Side-chain changes in a minibinder directed at a Paenibacillus NlpC family hydrolase

The starting design is a helical minibinder of 77 residues that lays its third helix across a largely hydrophobic face of the target, a cell wall-associated NlpC family hydrolase from Paenibacillus. Its first helix sits beside the target's C-terminal end. All structures and effects on binding described here are computed rather than measured.

Target sequence: MNQVLGTPYLWGGTTKAGFDCSGFILYVLKKFNVDDLPRTSQSQAKVGTPVAKENLRSGDLVFFNTFGNGISHAGIYLGDDQFAHSSSSKGVSISKLSERYYKDRYVTARRVVDKESYLSMVN

Starting design: MSNRERFFIKLFAGFVGDSPESRRHIKRLFNKYSPLFNSDQFFTFPLYFEVAYIGMKLTYEELDKKIEETVEEVLAQ

Along helix 3 and the following loop, binder Phe43, Pro46 and Leu47 gather around target Phe32, while binder Val51 and Ile54 meet target Phe24 and its neighbours. Polar contacts border this strip: binder Thr44 and Tyr48 hydrogen-bond to target Ser58 and Gln82, and binder Asp40 and Glu50 form salt bridges with target Lys115 and Lys31, respectively. Each mutant is made from the template, meaning the best binder design so far.

The predicted verdict on F7Y with G55L is greatly reduced binding. In the template, Phe7 of helix 1 rests against target Phe32, Met121 and Val122, and the loop residue Gly55 grazes target Lys16. The mutant cannot be placed reliably on the target. A hydroxyl may be unwelcome among those nonpolar groups, or the loop may need glycine's small size and flexibility; the pair does not distinguish these possibilities.

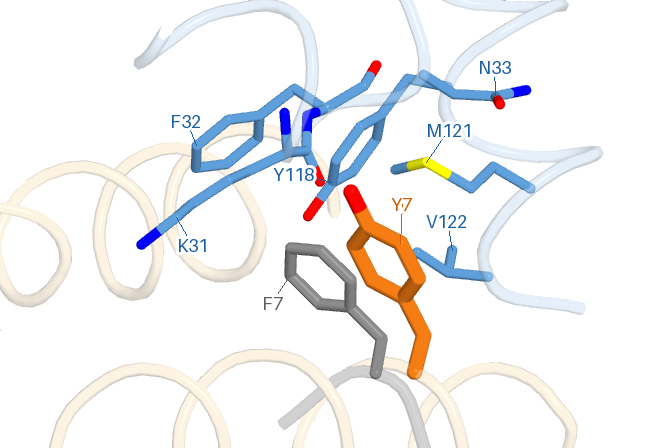
F7Y overlaid on the template's pose, with the old side chain gray, the new one orange and target residues, including Phe32, Met121 and Val122, blue. In every panel, a dashed line is a polar contact in that particular model; only those that persist from model to model count as bonds in the text.

With L47R, predicted binding suffers severely. Binder Leu47 lies in the middle of helix 3, surrounded by target Phe32, Ser58, Ile76 and Leu78, and no dependable binding mode emerges with arginine. The likely reason is the cost of burying a positive charge in a mostly hydrophobic site.

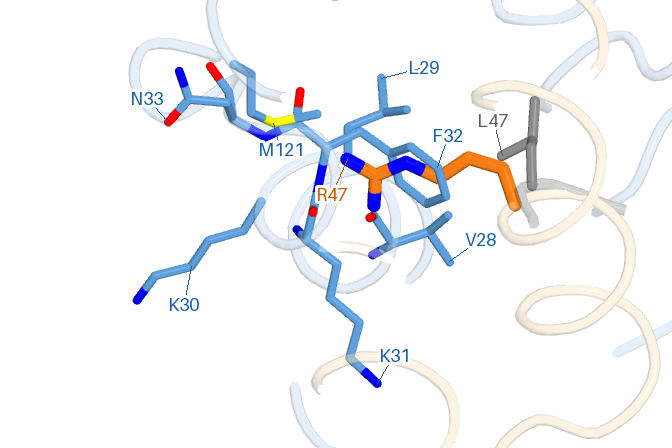
L47R overlaid on the template's pose, near target Val28, Lys31, Phe32 and Met121.

Computed affinity following A52N turns out essentially unchanged, and the template is kept. Ala52 of binder helix 3 only brushes target Leu5, whereas asparagine hydrogen-bonds to target Gln3. A peripheral hydrogen bond may bring little because both partners could otherwise bond to water.

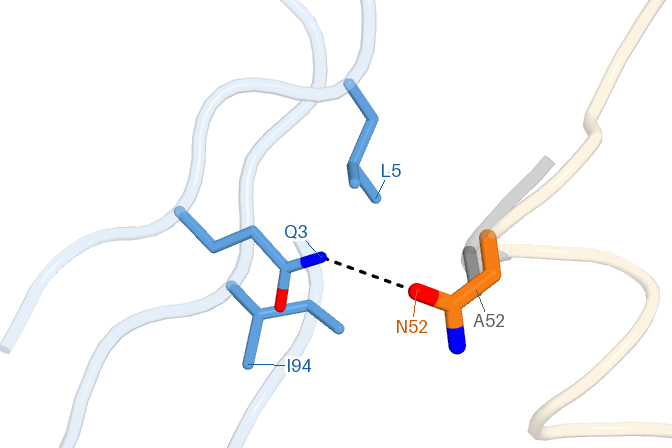
A52N with target Gln3, Leu5 and Ile94.

Grafting N3R and G55F onto the template greatly loosens its modelled grip on the target. Binder Asn3, in helix 1, lies against target Val122 and Asn123 and bonds to the latter's backbone; the mutant has no trustworthy pose in which to trace new contacts. A bulky replacement for binder Gly55 again accompanies a large loss, which casts suspicion on it without clearing the arginine.

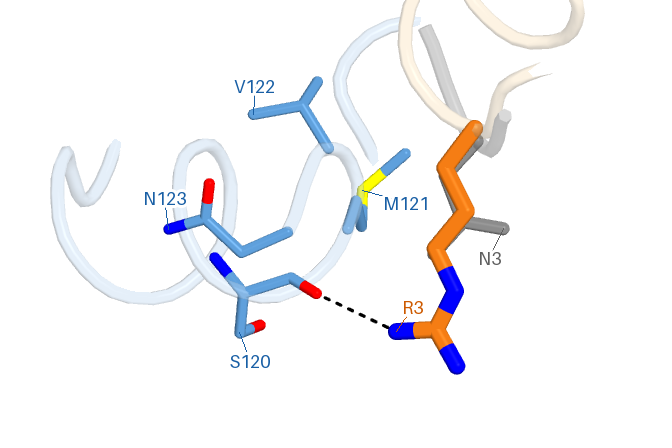
N3R with target Ser120, Met121, Val122 and Asn123.

The F43Y variant is predicted to bind the target worse. Phe43 of binder helix 3 nestles among target Phe32, Gly59, Val113 and Tyr118, with a hydrogen bond from its backbone to Tyr118. Tyrosine picks up target Ser58 and Met121 but gives up Val113 and that bond. The added hydroxyl plausibly makes the ring sit less comfortably in this largely nonpolar pocket.

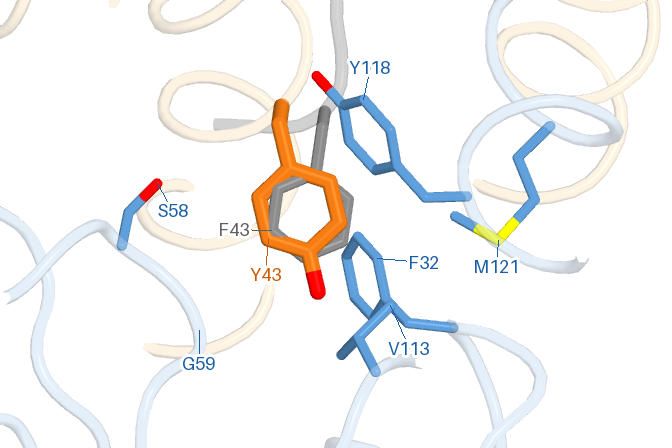
F43Y among target Phe32, Ser58, Gly59, Val113, Tyr118 and Met121.

As a variant of the template, F7I is expected to be a weaker binder. Isoleucine touches target Tyr118 in place of Phe32, Met121 and Val122, and binder Tyr48 loses its bond to target Gln82. A short, β-branched side chain may suit this helical position poorly.

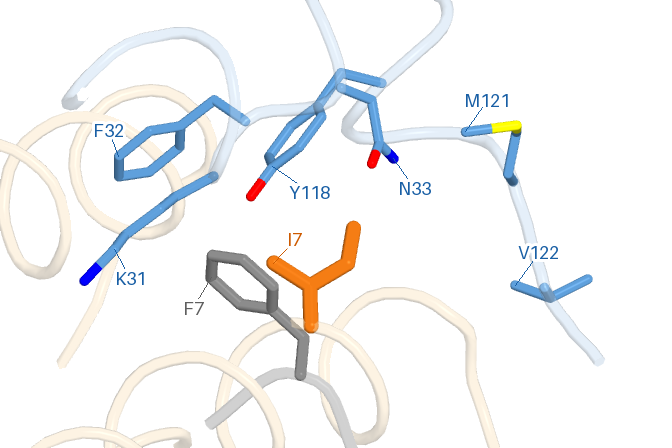
F7I with target Phe32, Tyr118, Met121 and Val122.

The computed verdict on F7M is roughly unchanged binding, so Phe7 stays. Methionine, like isoleucine, trades the ring's partners for target Tyr118, so its direct contacts do not explain why it fares better. Its flexibility and greater compatibility with a helix may help, as may new packing of binder Leu11 against target Phe32 and binder Val51 against target Ile94.

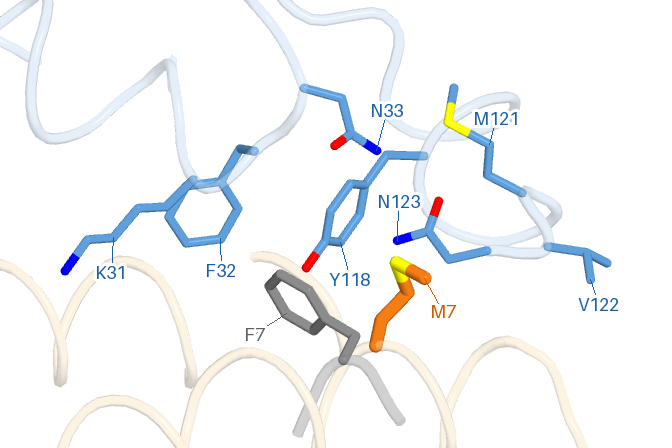
F7M with target Phe32, Tyr118, Met121 and Val122.

When L47I and Y48M are combined, predicted binding suffers badly. Binder Ile47 retains target Phe32 and Leu78 but no longer reaches Ser58 or Ile76. Binder Met48 keeps target Leu78 while losing Ile94 and the hydrogen bond to Gln82. Binder Val51 and Ile54 also shed some packing, suggesting that helix 3 is less well seated, although neither change can be blamed alone.

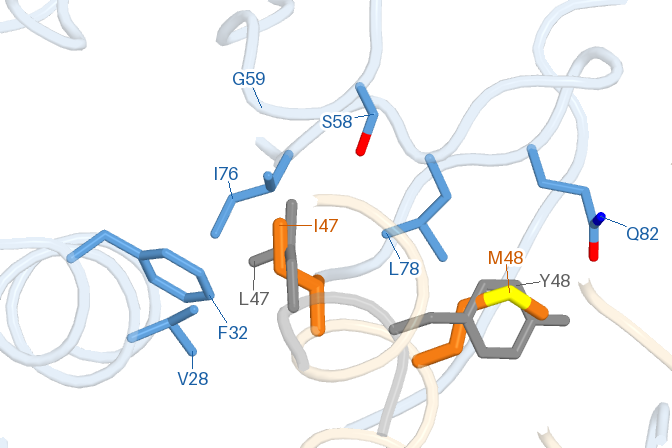
L47I and Y48M with target Phe32, Ser58, Ile76, Leu78 and Gln82.

Modelled affinity following T44F turns out lower. Thr44 of binder helix 3 both touches and hydrogen-bonds to target Ser58; phenylalanine leans on target Leu78 instead, and the bond from binder Tyr48 to target Gln82 disappears. The extra hydrophobic surface apparently does not repay the lost polar contacts.

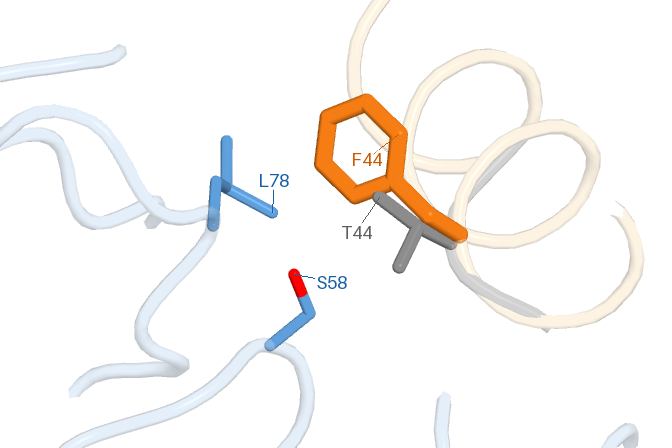
T44F with target Ser58 and Leu78.

Grafting Y48R onto the template improves its predicted grip on the target. The tyrosine, on helix 3, lies against target Leu78 and Ile94 and bonds to Gln82. Arginine gives up Ile94, preserves the other contacts and adds hydrogen bonds to the backbone of target Leu78 and Gly79. It probably suits this site because its aliphatic stem can cover the leucine while its guanidinium group donates to backbone carbonyls. This mutant becomes the template.

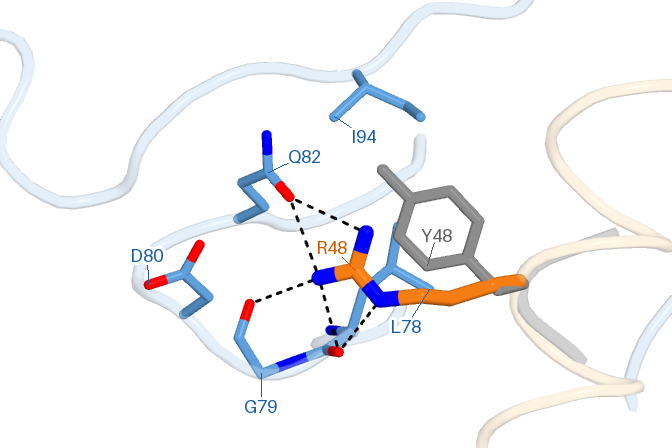
Y48R with target Leu78, Gly79, Asp80, Gln82 and Ile94.

The variant carrying R6M and A52L is computed to bind the target worse. In the new template, Arg6 of helix 1 rests on target Met121, whereas methionine finds no lasting partner. Binder Leu52 merely skims target Gln3, Leu5 and Ile94. The pair thus seems to surrender a contact for little new packing, though each change's share is unknown.

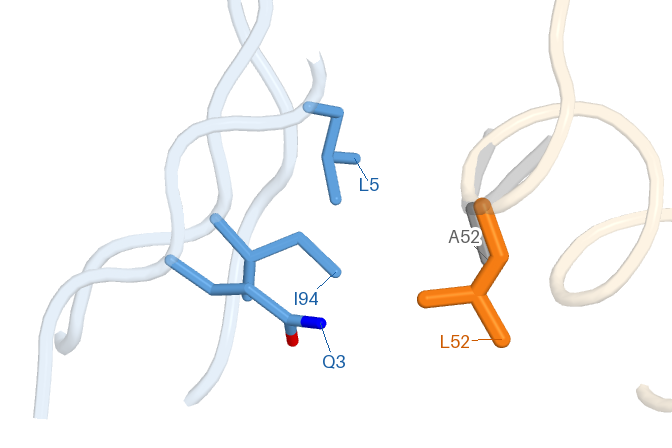
A52L with target Gln3, Leu5 and Ile94.

As a variant of the template, I67M is predicted to be about equally effective, and it is not retained. Neither side chain at this helix 4 position keeps contact with the target, consistent with a conservative hydrophobic swap outside the interface.

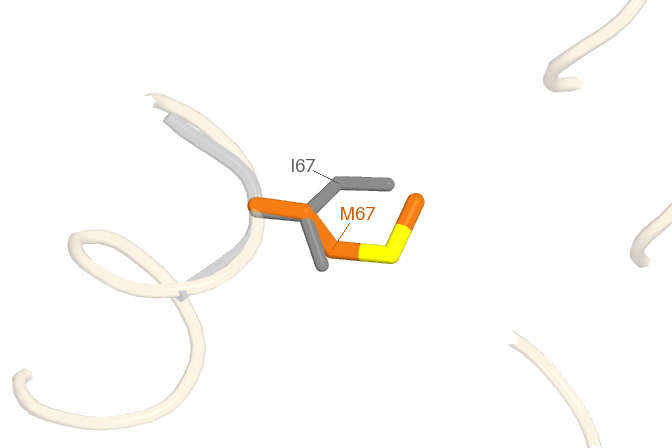
I67M, with no target residue near enough to be shown.

The predicted verdict on L11A with F42W is sharply reduced binding. In binder helix 1, alanine loses the contact that Leu11 makes with target Phe32. In helix 3, Phe42 only grazes target Tyr118 and Leu119, and tryptophan settles against Val122. The salt bridge from binder Glu50 to target Lys31 also breaks. Removing bulk from one helix while adding it to another may distort the binding face.

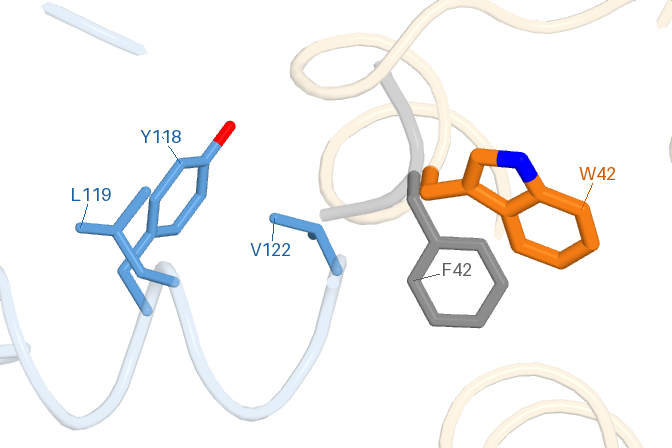
F42W with target Tyr118, Leu119 and Val122.

In the case of K27R with N38S, modelled binding suffers. These positions, in binder helix 2 and a loop, have no persistent target contact before or after. Helix 1 nevertheless loses packing, with Arg4 and Phe7 leaving target Leu119 and binder Leu11 leaving target Phe32. The effect is presumably indirect, and the contacts do not reveal its route.

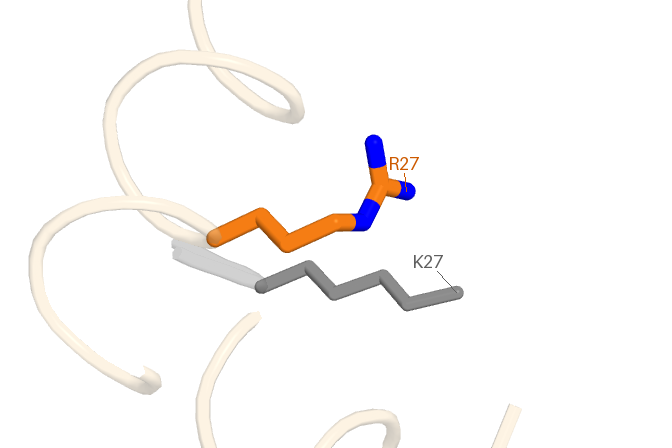
K27R, with no target residue close enough to appear.

Predicted affinity following E68R turns out lower. Neither residue at this helix 4 position engages the target, yet the same helix 1 contacts are lost. Reversing the charge might disturb the binder's own electrostatics, but no direct contact accounts for the result.

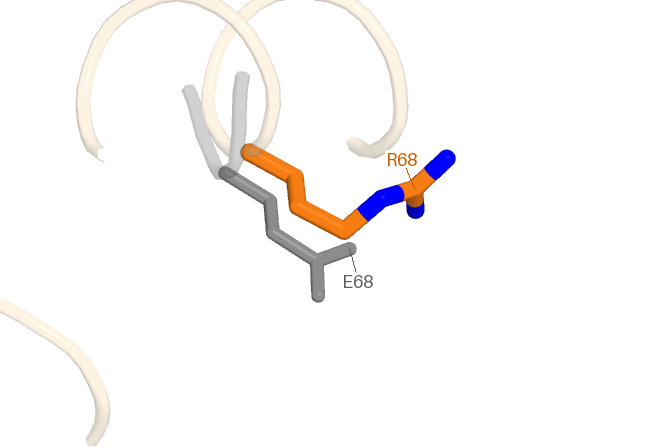
E68R, with no target residue within drawing range.

Grafting P20E onto the template leaves its computed grip about the same, and the change is set aside. Proline and glutamate alike stay clear of the target at this position in binder helix 2, which probably explains why such different residues are tolerated.

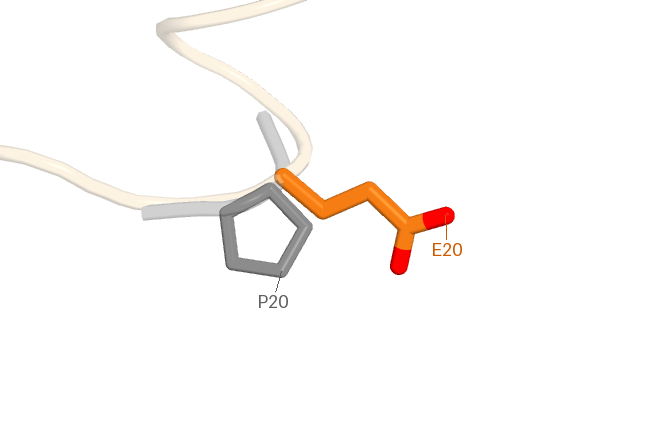
P20E, with no target residue nearby to display.

The L11F variant is expected to bind the target about as well as the template, which keeps Leu11. The larger side chain in helix 1 maintains contact with target Phe32 and extends to Lys31. Binder Asn3 and Arg4 gain hydrogen bonds to the target's C-terminal backbone, but binder Arg4 and Phe7 part from target Leu119, and Phe7 also from target Tyr118. Gains and losses appear to cancel.

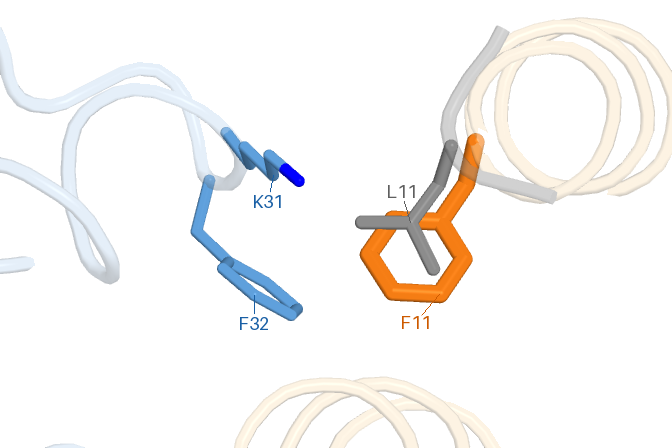
L11F with target Lys31 and Phe32.

As a variant of the template, D40H with P46L is predicted to be a stronger binder. Early in binder helix 3, His40 exchanges the aspartate's salt bridge to target Lys115 for packing and a hydrogen bond with target Tyr118. Binder Leu46 touches target Phe32, as proline does, but offers more nonpolar surface and restores a backbone NH that may steady the helix. Binder Asn3 and Arg4 also gain bonds to the target's C-terminal backbone. Either change or both could be responsible, and both are carried forward.

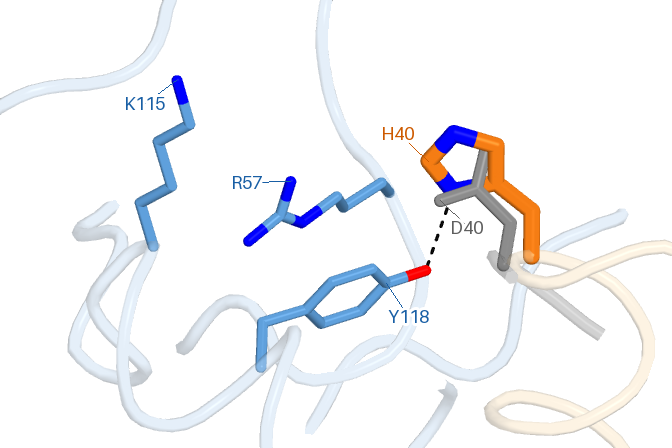
D40H with target Arg57, Lys115 and Tyr118.

The best design overall therefore carries D40H, P46L and Y48R. Its interface is modelled with confidence, and it is predicted to bind far better than the starting design.

Final design: MSNRERFFIKLFAGFVGDSPESRRHIKRLFNKYSPLFNSHQFFTFLLRFEVAYIGMKLTYEELDKKIEETVEEVLAQ

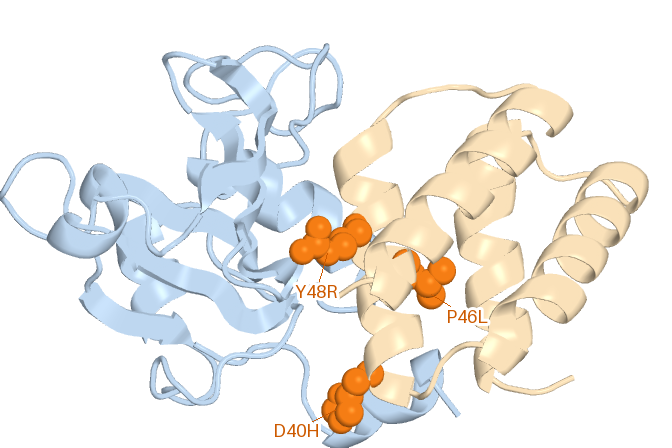
The final complex, with the target pale blue, the binder pale orange and the side chains introduced by D40H, P46L and Y48R as orange spheres.

The predictions favor a binder whose third helix presents closely fitting nonpolar side chains to target Phe32 and its surroundings, above all phenylalanine at position 43 and leucine at 47. Binder Val51 and Ile54 extend this strip to target Phe24, and binder Glu50 pairs with target Lys31, although none of these is tested by substitution. At the margins, the favored residues both pack and hydrogen-bond: binder Thr44 with target Ser58, binder Arg48 with target Leu78, Gly79 and Gln82, and binder His40, supported only in combination with Leu46, with target Tyr118. Helix 1 accepts phenylalanine or methionine at position 7 and leucine or phenylalanine at 11.

The same predictions argue against arginine at binder position 47, a ring hydroxyl at 43, phenylalanine at 44 and isoleucine at 7. Bulky residues at 55, L47I with Y48M, and L11A with F42W are also best avoided, though that evidence comes only from paired changes. Positions outside the interface bring no predicted gain here, and some changes there, such as E68R, carry a cost.